Mutating a nanobody against a GNAT family acetyltransferase

The target is a GNAT family acetyltransferase from Pseudomonadota.

Target sequence: MQLSHRPVQDSDLPALCEFSKNPTELMFWFPRAHFPLTPVQLQTAIAERRDSRVVVAGGRVVGFSNFCRWADEVYAIGHAVVDPAYRGQGVGRYLLKMMIERAFETHGAREVVLSCFNANVAGLLLYQTLGFTPYAIEERRSVADERVALIHLRLPRPRR

Starting nanobody, numbered sequentially along its chain: QVQLVESGGGMVQPGGSLRLSCAASGFTFRKALMSWVRRAPGKGPEWVSTIEGKKGKTDYADSVKGRFTISRDNAKNTLYLQMNSLKPEDTALYYCAKLRDEPGDYSHYWGQGTQVTVSS

Here is the predicted structure of the unmutated complex.
């Protein structure tokens, strides 16, 4: 499967809003949003963030991510999401590697961070394979008002 | 509590200049990452520029590079946007924004905005 990436366009937003079919799936990548996700909610979040990009396969948008923090040379990856129809096909790994490379090579980051809910096991396993290590944990409430853990992970720039 | 009050908007002709200000209070201004965001009529919001607190590193949207300059005065707790060579497409409501720098909750506080109108 041939993958590419580009900046997000307003015309992409309706498709991105359909990636999450329920509030729990939406919480995993956009916990401040209200289900159902709307283009306006996404536009507002994109305007606060840097370098929002989509992954494309065969002309179809299949992934999305951005940076939600970029101070002190520490970049935080946010909104990392893959079209559920394309899960298990390497899109998530491509997306994260692309964002990590942009943080280090395009933006000059010394460290990349991200956060992942404990129930998102697929995400946790992927981040581990990319070299992320946990450094903190916080208690949060799920959309069903249950106690959940938000795990904070970091990836320092590779040494020479 | 965080307060951000924008000012300095107005009407200018194409090619003109305008300087926006944002008075900030309720947080340690000199450490905060500050941004300008704009909303053109009938469009969603668009990031314009960011300035870091500690090192003062700046960045700009491609649409404004070379024309706009973000700056801050930490003694006055004030953020600025110098806008030169203004174009009709720069017409928008301009917001000052402050990063809420909390891991896992990186949202922004927004001001009320100041209107910039570029027309003949």

All structures and binding outcomes here are computed predictions, not measurements.

The first mutant, D105G, removes the side chain of Asp105 in the binder's CDR3 loop, which forms a salt bridge with the target's Arg32. Would you expect this to help the binder engage the target?

Prediction: No, it should hinder engagement greatly. The mutant has no reliable modelled pose. Glycine gives up the charge pair and can loosen a loop, and either could be responsible. The starting design remains the best so far.

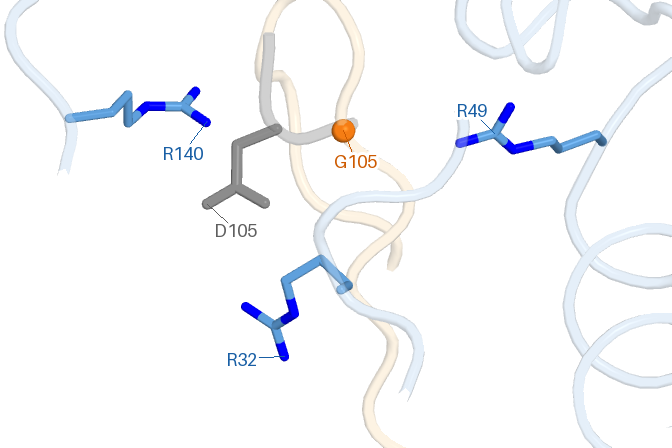
D105G beside target Arg32, Arg49 and Arg140, with the old side chain in gray, the new one in orange and target residues in blue. Each close-up shows one of several predicted models, with close polar atoms joined by dashes; the text counts only contacts that most of the models share.

D105F replaces the same partner of target Arg32 with a large aromatic residue. Is this mutant worse at binding than the best design so far?

Prediction: Yes, it is predicted to be far worse, and its placement is uncertain. Since neither a tiny nor a bulky neutral residue substitutes for aspartate, the negative charge probably matters.

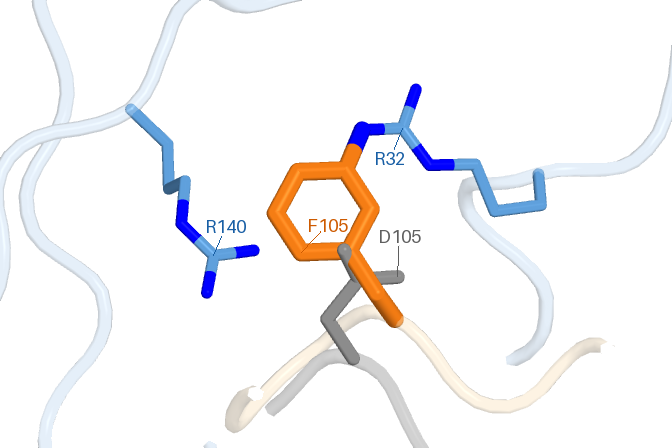
D105F with target Arg32 and Arg140.

Next along CDR3, Tyr106 rests against the target's Cys68, Arg69 and Ala76. Suppose Y106F were introduced, keeping the ring and removing its hydroxyl. What would happen to binding?

Prediction: It would probably weaken sharply. No dependable complex emerges. The hydroxyl seems important, but it has no identified hydrogen bond to the target, so the contacts do not explain the loss.

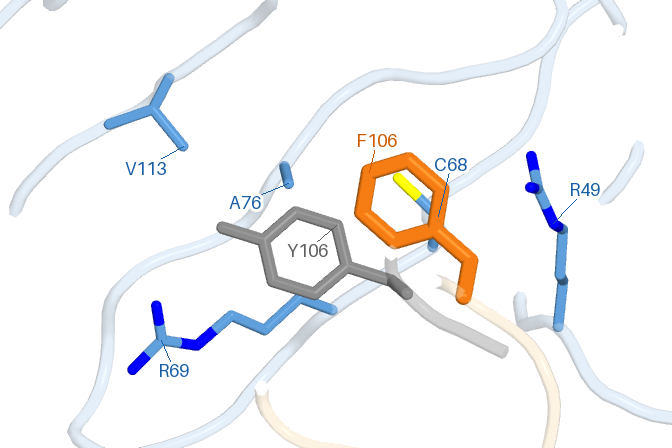
Y106F among target Arg49, Cys68, Arg69, Ala76 and Val113.

G104K puts a long, positive side chain on CDR3's Gly104, which only grazes the target's Ser115, Arg140, Leu150 and His152. Does this mutant show enhanced affinity over the best design so far?

Prediction: No, its computed affinity is diminished. Yet Lys104 hydrogen bonds to the backbone of target Phe28 and Ser115 and lies against Pro31, Ser115, Phe117 and Leu150. The binder's Leu99 and Asp105 also gain packing against target Arg69 and Arg32, respectively, while its Glu102 comes near the like-charged target Glu138. That repulsion, or the cost of burying lysine and losing glycine's flexibility, may outweigh the added contacts.

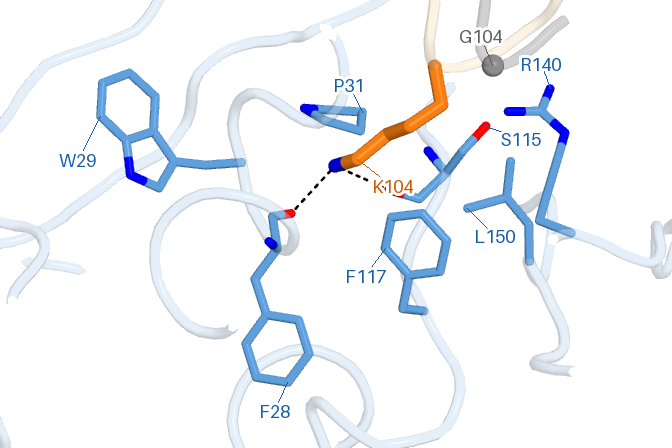
G104K with target residues including Phe28, Pro31, Ser115, Phe117 and Leu150.

Ser107 in CDR3 sits against the target's Arg32, and S107N makes it larger while keeping it polar. Would you expect this to help engagement?

Prediction: No, it should be a major hindrance. The binder cannot be placed with confidence. Perhaps there is room only for a small residue beside this arginine, which also pairs with the binder's Asp105.

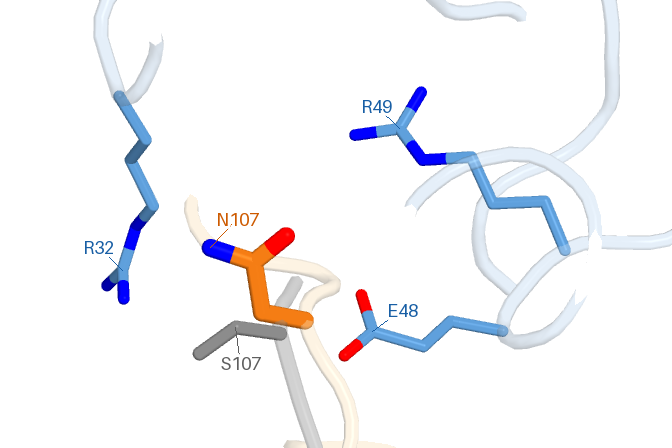
S107N near target Arg32, Glu48 and Arg49.

In CDR1, L33Y swaps a leucine that touches the target's Trp70 and Ala71 for tyrosine. Does this mutant bind less well than the best design so far?

Prediction: Yes, it is expected to bind far less well. With no trustworthy pose to inspect, one guess is that the longer, rigid ring cannot fit where leucine does.

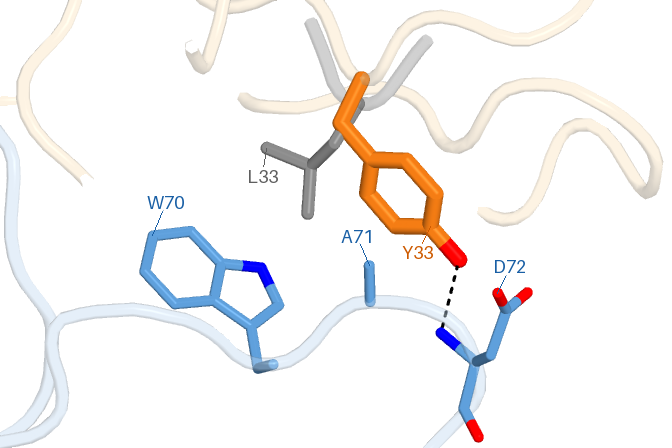
L33Y with target Trp70, Ala71 and Asp72.

Back in CDR3, Asp101 lies against the target's Arg69 and forms a salt bridge with it. Suppose the binder carried D101F. How would its binding respond?

Prediction: It would probably become much weaker, and the modelled complex is unreliable. A phenyl ring can stack on arginine but cannot replace a full negative charge, which suggests that the salt bridge is valuable.

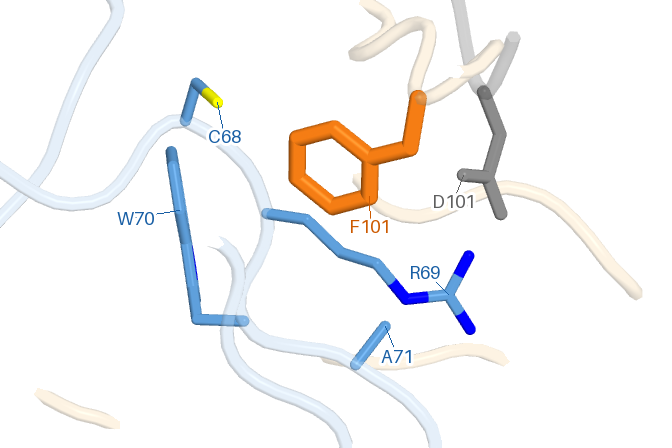
D101F alongside target Cys68, Arg69, Trp70 and Ala71.

H108Y gives a larger, hydroxyl-bearing ring to the CDR3 position where His108 leans on the target's Glu48. Is affinity enhanced over the best design so far?

Prediction: No, predicted affinity is greatly diminished. No clear binding arrangement appears. In this design, the site may not accommodate tyrosine's added length or its hydroxyl.

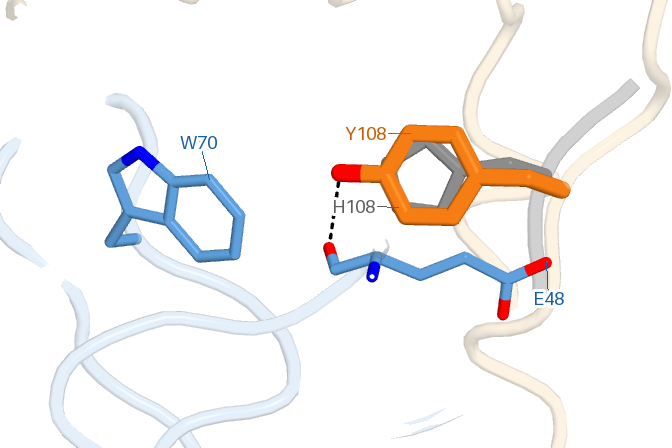
H108Y with target Glu48 and Trp70.

Leu99 in CDR3 makes only glancing contact with the target's Cys68 and Arg69. Would you expect L99E, which brings a negative charge near that arginine, to help engagement?

Prediction: No, it should hinder engagement severely. The mutant finds no convincing pose, and leucine's faint contacts do not account for that. It may instead support the shape of CDR3 in a way that glutamate cannot.

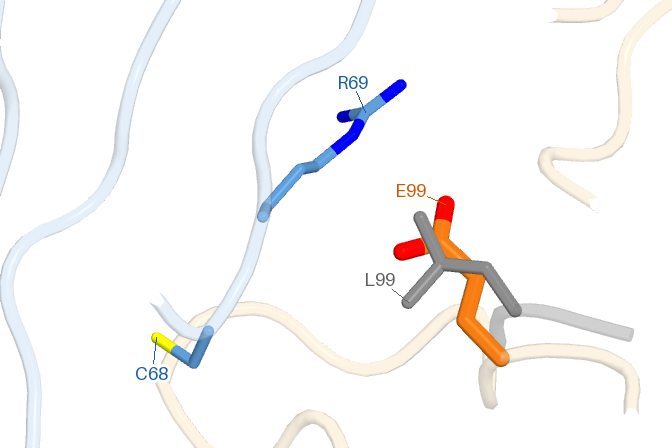
L99E beside target Cys68 and Arg69.

G104E returns to the binder's Gly104, which brushes the target's Ser115, Arg140, Leu150 and His152, and makes it acidic. Is this mutant a worse binder than the best design so far?

Prediction: Yes, it is computed to be much worse, with no well-defined position on the target. Both a positive and a negative replacement lose ground, so glycine's small size or backbone freedom is probably what suits this spot.

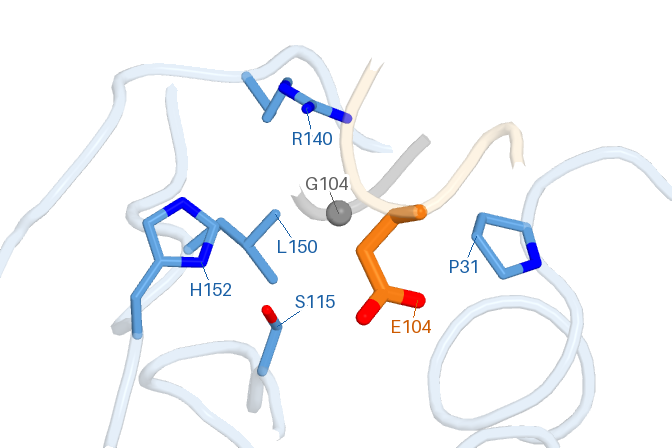
G104E among target Pro31, Ser115, Arg140, Leu150 and His152.

Thr50 in the binder's CDR2 touches the target's Trp70. Suppose T50V exchanged its hydroxyl for a methyl group. What would happen to binding?

Prediction: It would probably weaken. Val50 still meets Trp70, but the binder's framework residue Pro45 loses contact with target Gln43. As valine and threonine have similar shapes, a polar group may be useful at position 50.

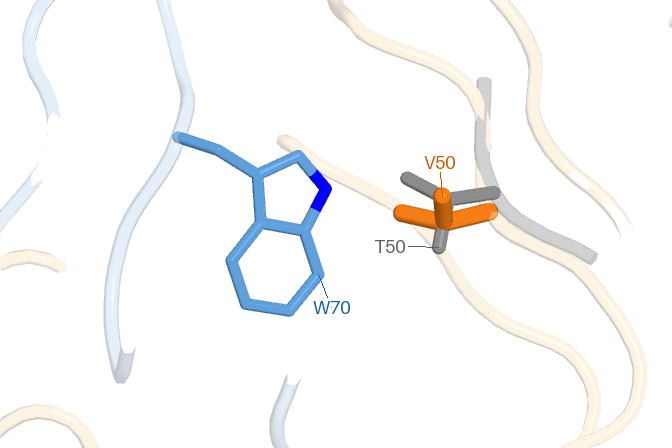
T50V with target Trp70.

H108K replaces the binder's His108, whose ring rests on target Glu48, with a flexible, positive lysine. Does this mutant have higher affinity than the best design so far?

Prediction: No, its expected affinity is far lower. There is no credible pose in which to look for a salt bridge. An opposite charge alone seems insufficient here, and the flat shape of a ring may matter more.

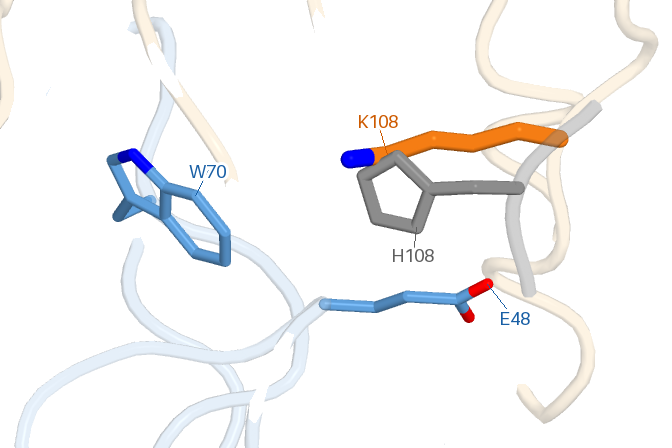
H108K near target Glu48 and Trp70.

Pro103 in CDR3 is in contact with the target's His152. Would you expect P103F, with its broader hydrophobic surface, to help the binder engage?

Prediction: No, it should impair engagement badly. The bound arrangement becomes uncertain, possibly because the loop needs proline's constrained backbone or lacks room for phenylalanine. The starting design is still the best so far.

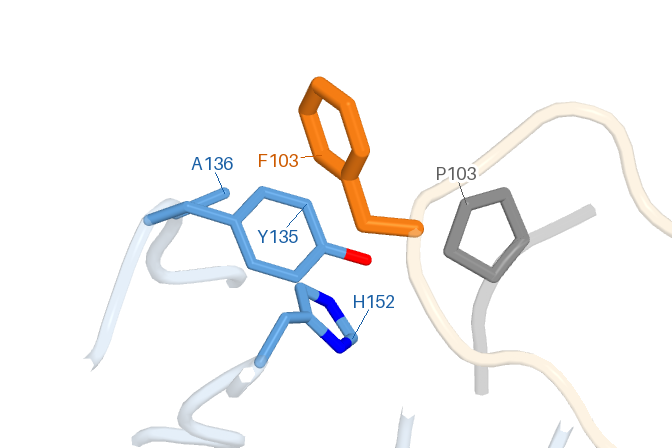
P103F with target Tyr135, Ala136 and His152.

T50K puts a long, charged side chain in place of the binder's Thr50, which sits against target Trp70. Is this mutant worse at binding than the best design so far?

Prediction: No, it is predicted to be better, and T50K is carried forward. Lys50 keeps the packing against Trp70 and adds a hydrogen bond to its backbone. Nearby, binder Leu33 shifts from target Trp70 to Arg69, binder Trp47 meets Trp70, and binder Glu52 meets Ala71, while binder Lys55 loses its salt bridge to target Glu73. A polar tip that reaches the target's backbone plausibly explains the gain, and fits the poorer result with valine.

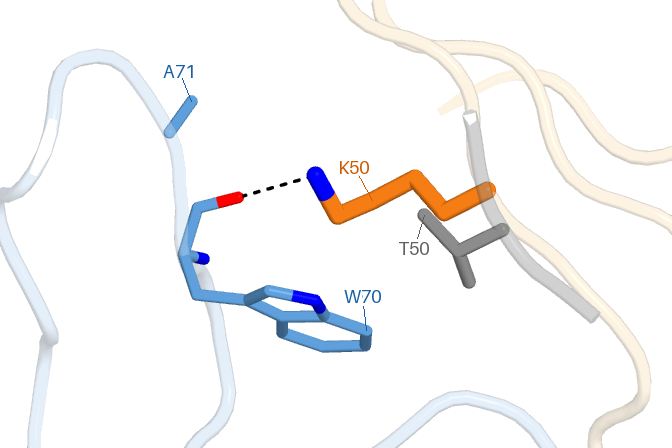
T50K beside target Trp70 and Ala71.

In the design carrying Lys50, the binder's His108 lies against target Glu48 and hydrogen bonds to it through its own backbone. Suppose H108F were added. What would happen to binding?

Prediction: It would likely improve greatly, making this the best design so far. Phe108 keeps both the packing and the backbone hydrogen bond. Binder Trp47 gains contact with target Ala47, while binder Pro103 parts from target His152. These shifts do not readily explain so large a gain. A nonpolar ring may suit the site better than histidine, tyrosine or lysine, although the latter two were tried with Thr50, so the comparison is imperfect.

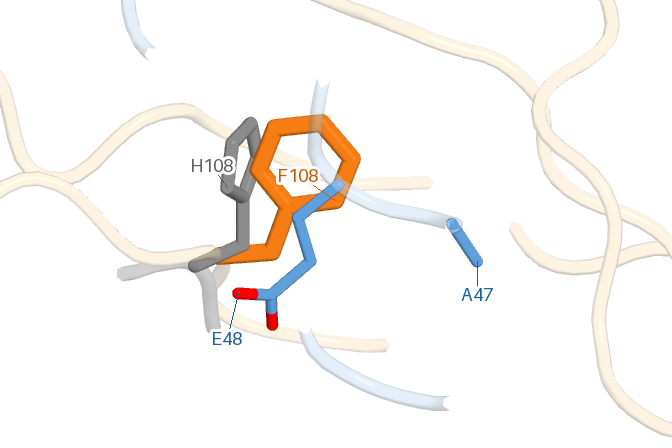
H108F with target Ala47 and Glu48.

Glu52 in CDR2 now touches the target's Ala71 and hydrogen bonds to the backbone of Asp72, close to that residue's like charge. Does shortening it with E52D enhance affinity over the best design so far?

Prediction: No, modelled affinity is comparable, and Glu52 stays. Asp52 still touches Ala71 but has neither the hydrogen bond nor the close approach of negative charges, so the loss and the relief may cancel.

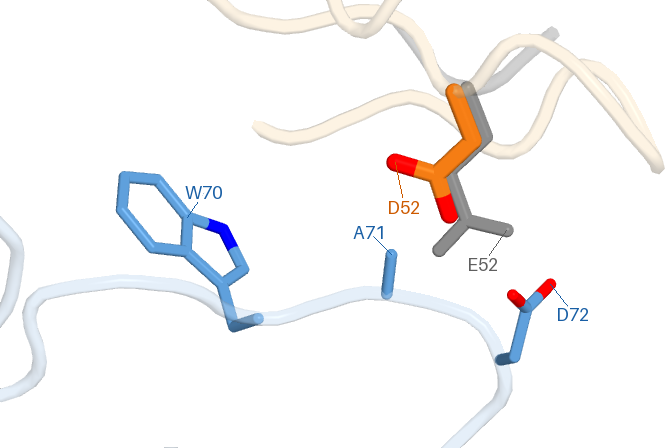
E52D near target Trp70, Ala71 and Asp72.

The best design overall is T50K/H108F, which is predicted to bind far better than the starting nanobody and has a confidently modelled interface.

Final sequence: QVQLVESGGGMVQPGGSLRLSCAASGFTFRKALMSWVRRAPGKGPEWVSKIEGKKGKTDYADSVKGRFTISRDNAKNTLYLQMNSLKPEDTALYYCAKLRDEPGDYSFYWGQGTQVTVSS

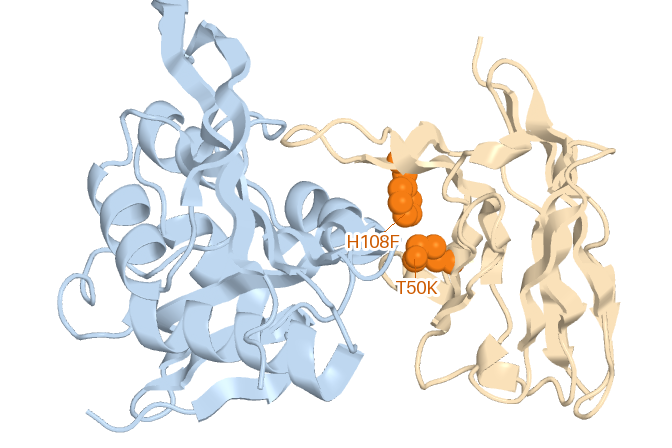
The whole final complex, with the target in pale blue, the binder in pale orange and the T50K/H108F side chains as orange spheres.

Against this target, the predictions favor a binder that covers the strand from Cys68 to Ala71, the helix bearing Ala47 and Glu48, and the loop residue Arg32. At binder position 50 they favor lysine, long and polar enough to reach the backbone of target Trp70. Alongside it they favor phenylalanine at 108, a nonpolar ring against target Glu48.

They also favor keeping the rest of CDR3: acidic Asp101 and Asp105 opposite target Arg69 and Arg32, Tyr106 with its hydroxyl, a small Ser107, and Leu99, Pro103 and Gly104, which may shape the loop. Leucine is preferred to tyrosine at binder position 33, while either acidic residue serves at 52. The binder's Pro45, Trp47, Asp59, Tyr60 and Trp110 also contact the target in the final model, though no mutant tests them. The changes to avoid, by these predictions, are neutralizing those CDR3 aspartates, adding bulk at 33, 103, 104 or 107, putting valine at 50, and introducing a charge at 99, 104 or 108 merely because an opposite one lies nearby.